Designing a nanobody against the HigA family addiction module antidote protein from Spiribacter

Target, the HigA family antidote protein: MTGFAPLDGDKRPDAVDQALAPIPPGEVLTDQFMRPRSIRPTLLARAIRVPVNRITEIQCGRRRITAQTALLFARYFSTSPEFWMRLQMEYDLRAARLSRSTRAHLLDISRHVPLPPGHKAKG

Starting nanobody (numbered sequentially, not by an antibody scheme): QVQLVESGGGSVQAGGSLRLSCAASGRTSSILATAWFRQAPGKERENVAVISHGTGKTYYAESVKGRFTISRDNAKNTVYLQMNSLKPEDTAVYYCAARALIIIGGDSYEWEDYWGQGTQVTVSS

This is the structural model for those sequences.
């Protein structure tokens, strides 16, 4: 886990990972791929043959990057599709962990405890 | 690769104002978000405000909402925290932090977090 550094050398625990709002993949698309290349949403949409609202909704965080879209971005920007899917997966998990309803639900779930060898479950 | 320097801390009477600055240098184009944190003596560090570099969207802790404003000047690579209506409970060391995306070979990436040295804010009654 690259975001969790050991506490050697007087480094503070890394609360930034836990406290910062998760970064939506659409912000990475916009700030690290489109803006540096002067690519506007209409140009990208035309280049990968999708409606422009798919691009703008991803940029604003209203739409997820699906595997299909990841393949299109990967082709156009010369990345792997896994690059985009990892960004989406990380965002989804961090957002879910920050959700109050998800936290409450998790507190109600007990971990599975395996039965000892030779023990038979009843019922 | 990124260095952050806070400035603007100091002492002020309750009800007063201060403006903190977080100047970034180095590979600042890789930064996607900047945040202010604070830590009072004997307390846990808390996030105060966050700004997205891509969208400009901002987030605030409930304890500072309406009194503090985070903003960014792209041309100066500087993020500000305008602190108004200061209260003694705002006394703390304030830190800026930045989260950057480091793209590796077009196939992968790593998140890098950078921290400033901190600047003291003291609000007396």
């Amino acid at each position: 886990m690259t975001g969790f550094a050991p506490l050697d050398g007087d480094k503070r625990p890394d609360a930034v990972d836990q406290a910062l709002a998760p970064i939506p993949p659409g912000e990475v698309l916009t700030d690290q791929f489109m803006r540096p290349r002067s690519i506007r949403p209409t140009l990208l949409a035309r280049a990968i043959r999708v409606p422009v609202n798919r691009i703008t909704e991803i940029q604003c965080g209203r739409r997820r990057i699906t595997a299909q879209t990841a393949l299109l971005f990967a082709r156009y920007f010369s990345t792997s599709p896994e690059f985009w899917m990892r960004l989406q997966m990380e965002y989804d998990l961090r957002a879910a962990r920050l959700s109050r309803s998800t936290r409450a639900h998790l507190l109600d779930i007990s971990r599975h405890v395996p039965l000892p060898p030779g023990h038979k479950a009843k019922g | 690769q990124v260095q952050l320097v806070e400035s603007g801390g100091g002492s002020v009477q309750a009800g007063g104002s201060l403006r903190l600055s977080c100047a970034a240098s180095g590979r600042t184009s890789s930064i996607l978000a900047t945040a202010w944190f604070r830590q009072a003596p004997g307390k846990e560090r808390e996030n105060v405000a966050v700004i997205s570099h891509g969208t400009g969207k901002t987030y605030y802790a409930e304890s500072v909402k309406g009194r503090f404003t985070i903003s960014r000047d792209n041309a100066k690579n500087t993020v500000y925290l305008q602190m108004n209506s200061l209260k003694p409970e705002d006394t703390a060391v304030y830190y800026c932090a930045a989260r950057a995306l480091i793209i590796i070979g077009g196939d992968s990436y790593e998140w890098e977090d950078y921290w400033g040295q901190g600047t003291q804010v003291t609000v007396s009654s």

All structures and binding effects here were computed rather than measured, so they may be mistaken.

1. The first mutation was S52R in the binder's CDR2, where serine had hydrogen bonded to target E27. Per the model, it probably boosted affinity, and the variant became the current lead. Arginine formed a salt bridge with E27, lay against target I23 and hydrogen bonded to the backbone of target P22. The longer reach likely helped, although the binder also shifted, picking up contacts with target A15 and A19.

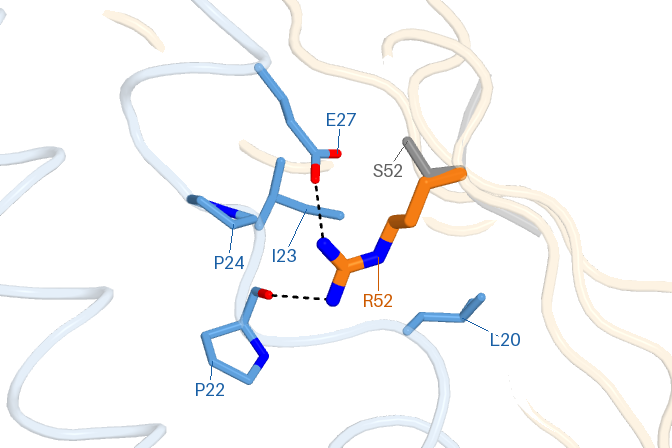
S52R is shown near target P22, I23 and E27, with the old side chain gray, the new one orange and target residues blue. The close-ups each come from a single predicted structure, whose polar contacts are dashed; the text goes by what most predictions agree on, which may be fewer bonds.

2. L101K put lysine in place of a CDR3 leucine that rested against target V28. Predicted engagement of the target waned sharply, and the mutation was dropped. No reliable binding pose emerged, so there were no new contacts to inspect. A plausible cause was the cost of burying a charge against a hydrophobic surface.

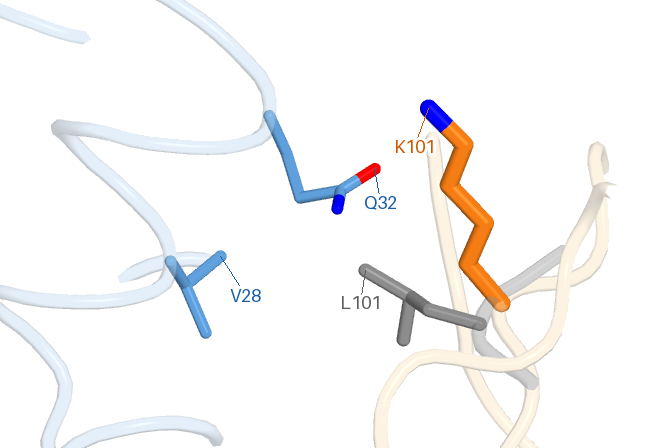
L101K is shown with target V28 and Q32.

3. S108D changed a CDR3 serine that only grazed target F83 and R86. With it applied, computed binding stayed about flat, so the current lead was kept. Aspartate did form a salt bridge with R86, but such pairs often gain little more than they pay for shedding water, which may have been the case here.

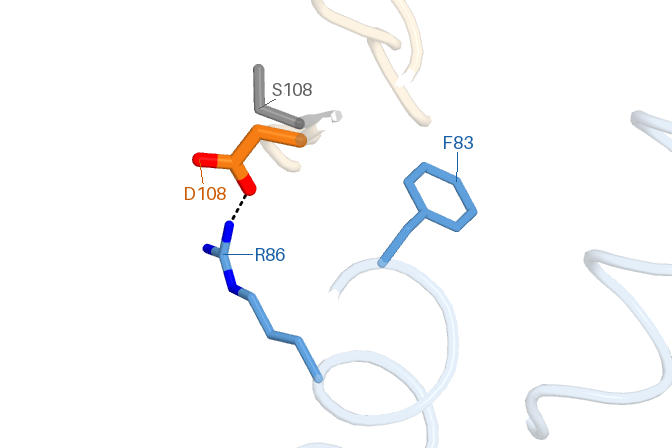
S108D is shown beside target F83 and R86.

4. T55S removed a methyl group from a CDR2 threonine lying against target E27. It rendered the binder neither more nor less potent in the prediction and was not kept. Serine still touched E27 and added a hydrogen bond to it, suggesting that either small hydroxyl side chain could serve.

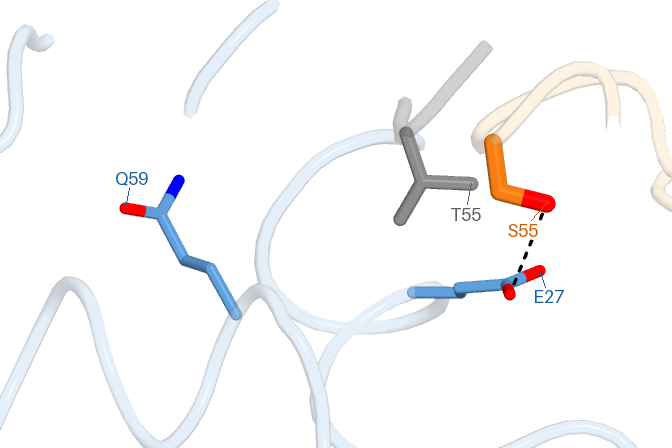
T55S is shown with target E27 and Q59.

5. K57V replaced a CDR2 lysine that had no consistent contact with the target. Per the model, it probably did not alter affinity, and the current lead stood. Valine found no lasting partner either, so this position seemed to contribute little to the interface.

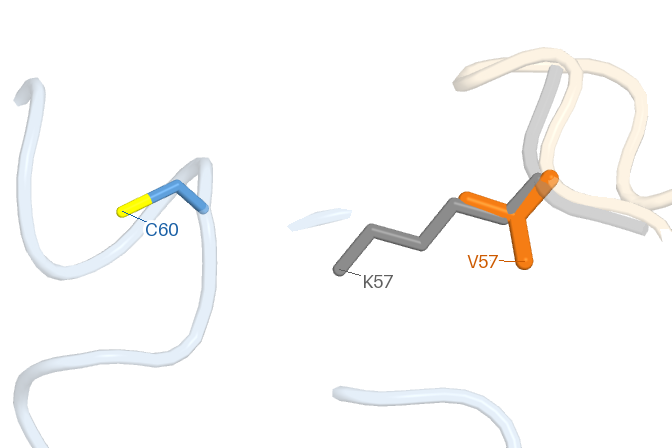
K57V is shown with target C60.

6. S29F placed an aromatic ring in CDR1, where the serine's backbone had hydrogen bonded to target Q32. Modelled engagement fell steeply, and the variant was set aside. Phenylalanine made no stable target contact and the binder shifted. Binder S30 took up a bond to Q32, but contacts with target D31, V16 and A19 were lost elsewhere. The bulky ring may have disturbed how the loop sat.

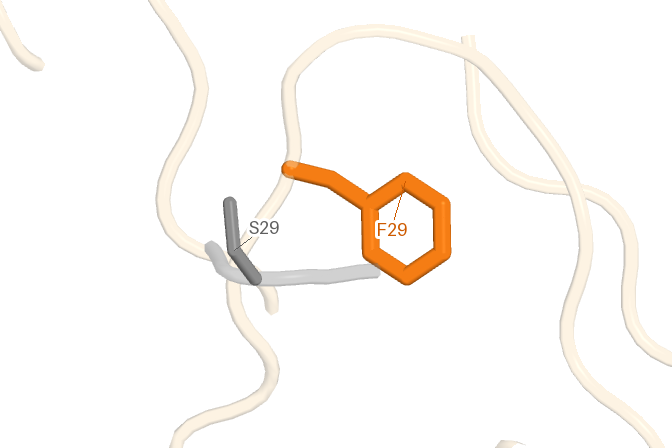
S29F is shown with the old binder laid onto the new pose and no target residue close enough to draw.

7. This variant combined R99E, I103V and S108D in CDR3. Binder R99 had formed a salt bridge with target D17 and touched L20, while lying near the like-charged target R94. Binder I103 had packed against target F33 and F83, and binder S108 had brushed F83 and R86. With all three applied, predicted binding went down, and none was kept. In a shifted pose, E99 contacted target T2, G3 and F4 instead, V103 reached only F83, and D108 paired with R86. Since S108D alone had been neutral, the lost D17 bridge or thinner hydrophobic packing was the likelier cause, though the two could not be separated.

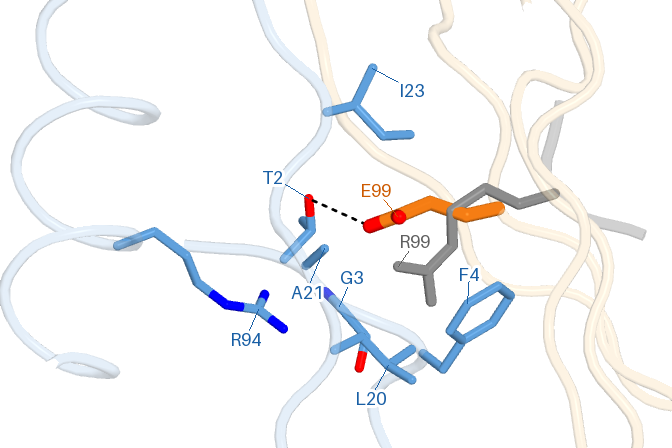
R99E is shown with target residues including T2, G3, F4, L20 and R94.

8. G54A added a methyl group to a CDR2 glycine whose backbone hydrogen bonded to target R35. The mutation was predicted to render the binder more potent, and it joined S52R in the current lead. Alanine preserved that bond and nestled against target E27, T30 and D31. It probably filled a small gap, and may also have made the loop less flexible.

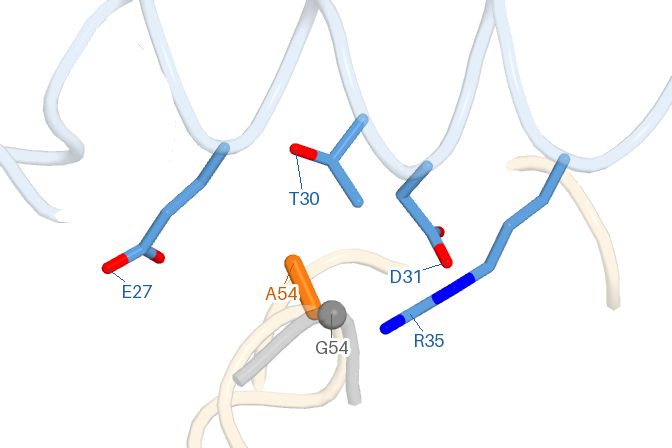
G54A is shown among target E27, T30, D31 and R35.

9. G106V altered a CDR3 glycine joined to target S80 by a hydrogen bond between backbones. Per the model, affinity was probably unaltered, and glycine stayed. Valine retained the bond and leaned on target T79, while binder V50 lost touch with target A19. The added contact apparently brought no net benefit.

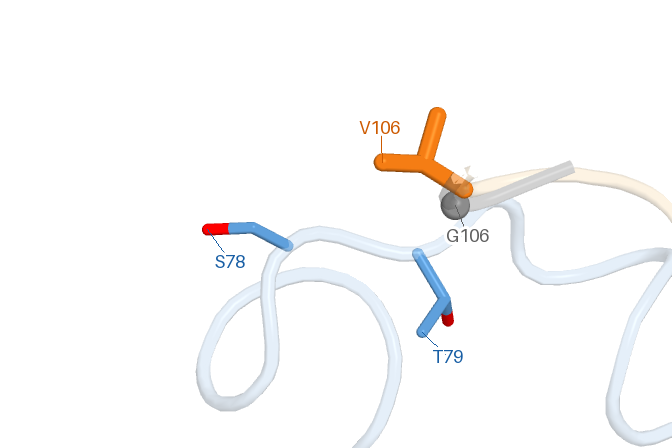
G106V is shown next to target S78 and T79.

10. L101I, S108G and D113N came together in CDR3. Binder L101 had touched target V28, binder S108 had skimmed target F83 and R86, and binder D113 had rested on target V16. Predicted engagement intensified, and all three entered the current lead. I101 reached target Q32 as well as V28, G108 remained in marginal contact, and N113 kept V16 while hydrogen bonding to target D14 and D17. Binder W111 also gained contact with target L87. Swapping an acid for a neutral amide beside two aspartates plausibly helped, as might the isoleucine's shape, but no single mutation could be credited.

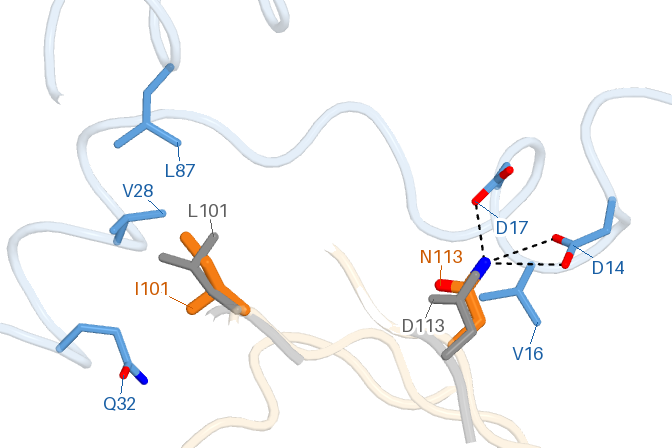
D113N and L101I are shown with target residues including D14, V16, D17, V28 and Q32.

11. W111P replaced a CDR3 tryptophan that lay against target I23 and L87 and hydrogen bonded to target E90. With proline there, computed binding went down, so tryptophan was retained. Proline touched only I23, and binder L32 came away from target D31 and Q32. The small ring probably could not cover the same hydrophobic surface, and it had no donor to offer E90.

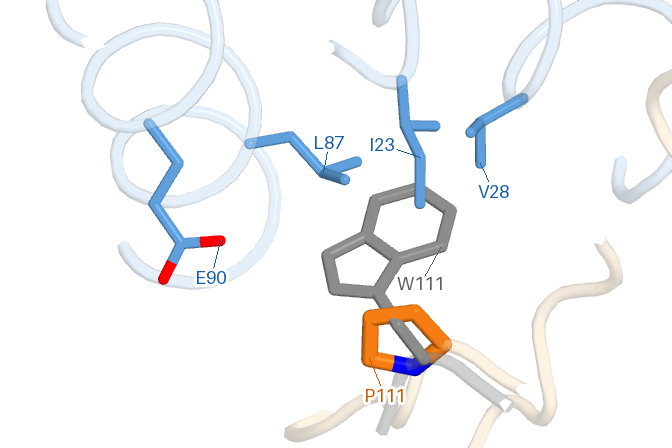
W111P is shown with target I23, V28, L87 and E90.

12. S30A in CDR1 was combined with G106A and Y109R in CDR3. Binder S30 had lightly touched target Q32, and binder G106 had held the backbone bond to target S80. Binder Y109 had sat among target F83, R86, L87 and E90, hydrogen bonding to E90 and to the R86 and L87 backbone. The set rendered the binder far less potent in the model and was discarded. The pose moved: A30 still grazed Q32, A106 lost the S80 bond, and R109 lay against target F33, T79 and F83, near the positive target R37. Losing the tyrosine's network was the likeliest explanation, though Y109R was not tested alone.

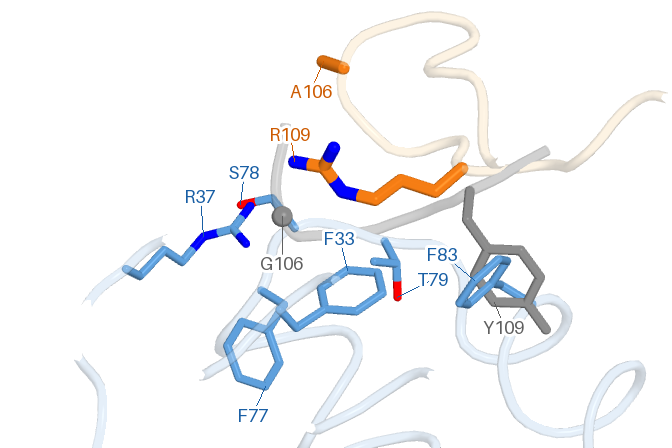
Y109R and G106A are shown near target F33, R37, S78, T79 and F83, with the old binder laid onto the new pose.

13. R52D reversed the charge of the CDR2 arginine, which in the current lead lay along target E27 and formed a salt bridge with it. Per the model, this probably lowered affinity greatly, and arginine stayed. Aspartate put a negative charge next to E27, and binder A54 lost contact with target T30. Repulsion and a shorter reach were the likely costs.

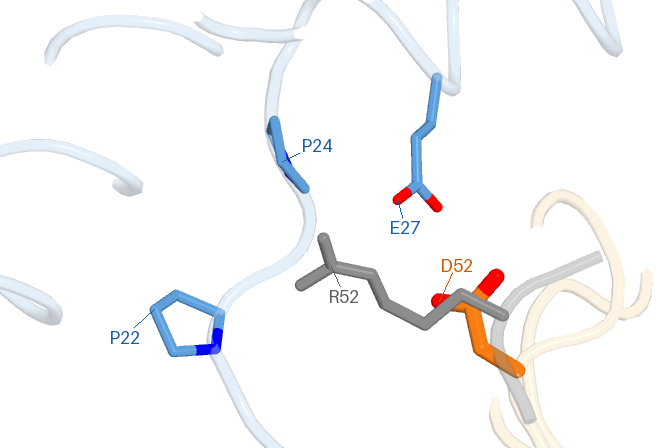
R52D is shown with target P22, P24 and E27.

14. R52Y exchanged the same arginine, paired with target E27, for an uncharged aromatic residue. Predicted engagement persisted essentially unchanged, and the current lead was retained. Tyrosine spread across target I23, P24 and E27 and hydrogen bonded to the backbone of target P22. This suggested that a positive charge was optional here, provided a large side chain supplied packing and a hydrogen bond instead.

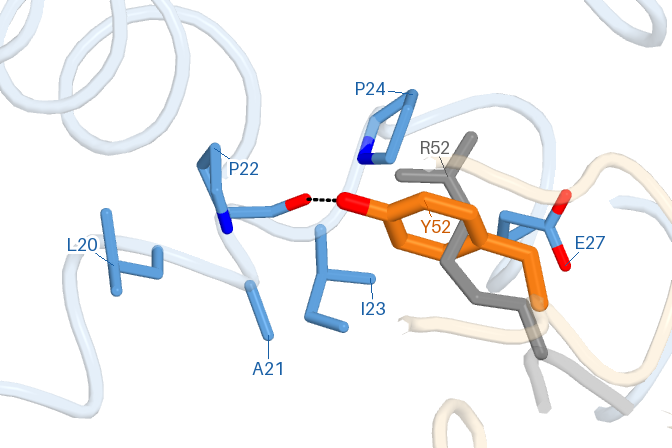
R52Y is shown beside target residues including P22, I23, P24 and E27.

15. I101H, I103F and Y109T were combined in CDR3. Binder I101 had contacted target V28 and Q32, binder I103 had met target Q32, F33 and F83, and binder Y109 had held its network around target R86, L87 and E90. With these applied, modelled binding dropped sharply, and the variant was rejected. The model could not place the binder reliably, so contacts offered no explanation. A more polar residue at 101, a bulkier one at 103 and a smaller one at 109 could each have spoiled the fit.

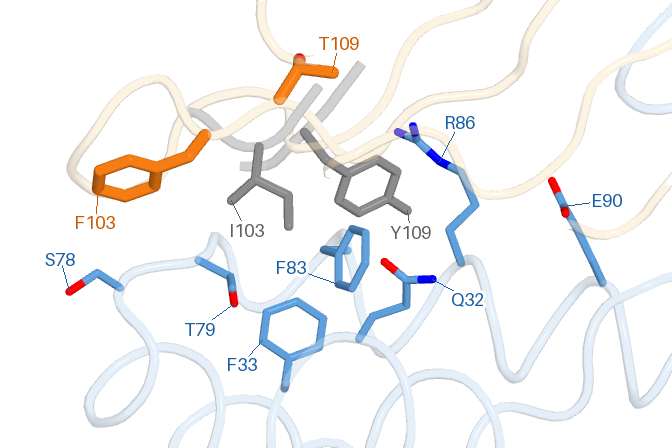
Y109T and I103F are shown with target residues including Q32, F33, F83, R86 and E90.

The best design overall was variant 10, carrying S52R, G54A, L101I, S108G and D113N. It was predicted to bind far better than the starting nanobody, with a confidently modelled interface.

Final sequence: QVQLVESGGGSVQAGGSLRLSCAASGRTSSILATAWFRQAPGKERENVAVIRHATGKTYYAESVKGRFTISRDNAKNTVYLQMNSLKPEDTAVYYCAARAIIIIGGDGYEWENYWGQGTQVTVSS

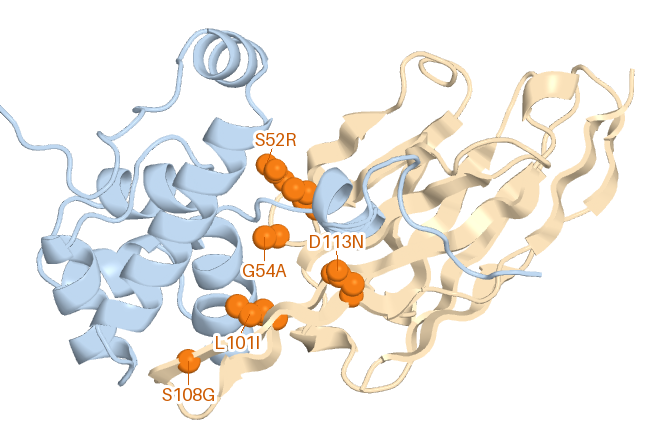
The whole final complex is shown with the target pale blue, the binder pale orange and side chains that differ from the start as orange spheres.

For this target, the predictions favored a hydrophobic and aromatic CDR3. Aliphatic side chains at binder positions 101 and 103 covered target V28, F33 and F83, while binder Y109 and W111 packed around target L87 and hydrogen bonded to target E90. Near the target's acidic residues, they favored positive or neutral partners: arginine or tyrosine at binder 52 facing E27 and, on evidence from combined mutations only, arginine at binder 99 and asparagine at 113 facing D17. Alanine suited binder 54 better than glycine, whereas single mutations at 55, 57, 106 and 108 made little difference.

By the same predictions, the things to avoid in the binder were an acid at 52, lysine at 101, phenylalanine at 29 and proline at 111. Replacing Y109 also looked risky, since both combinations that did so fared far worse.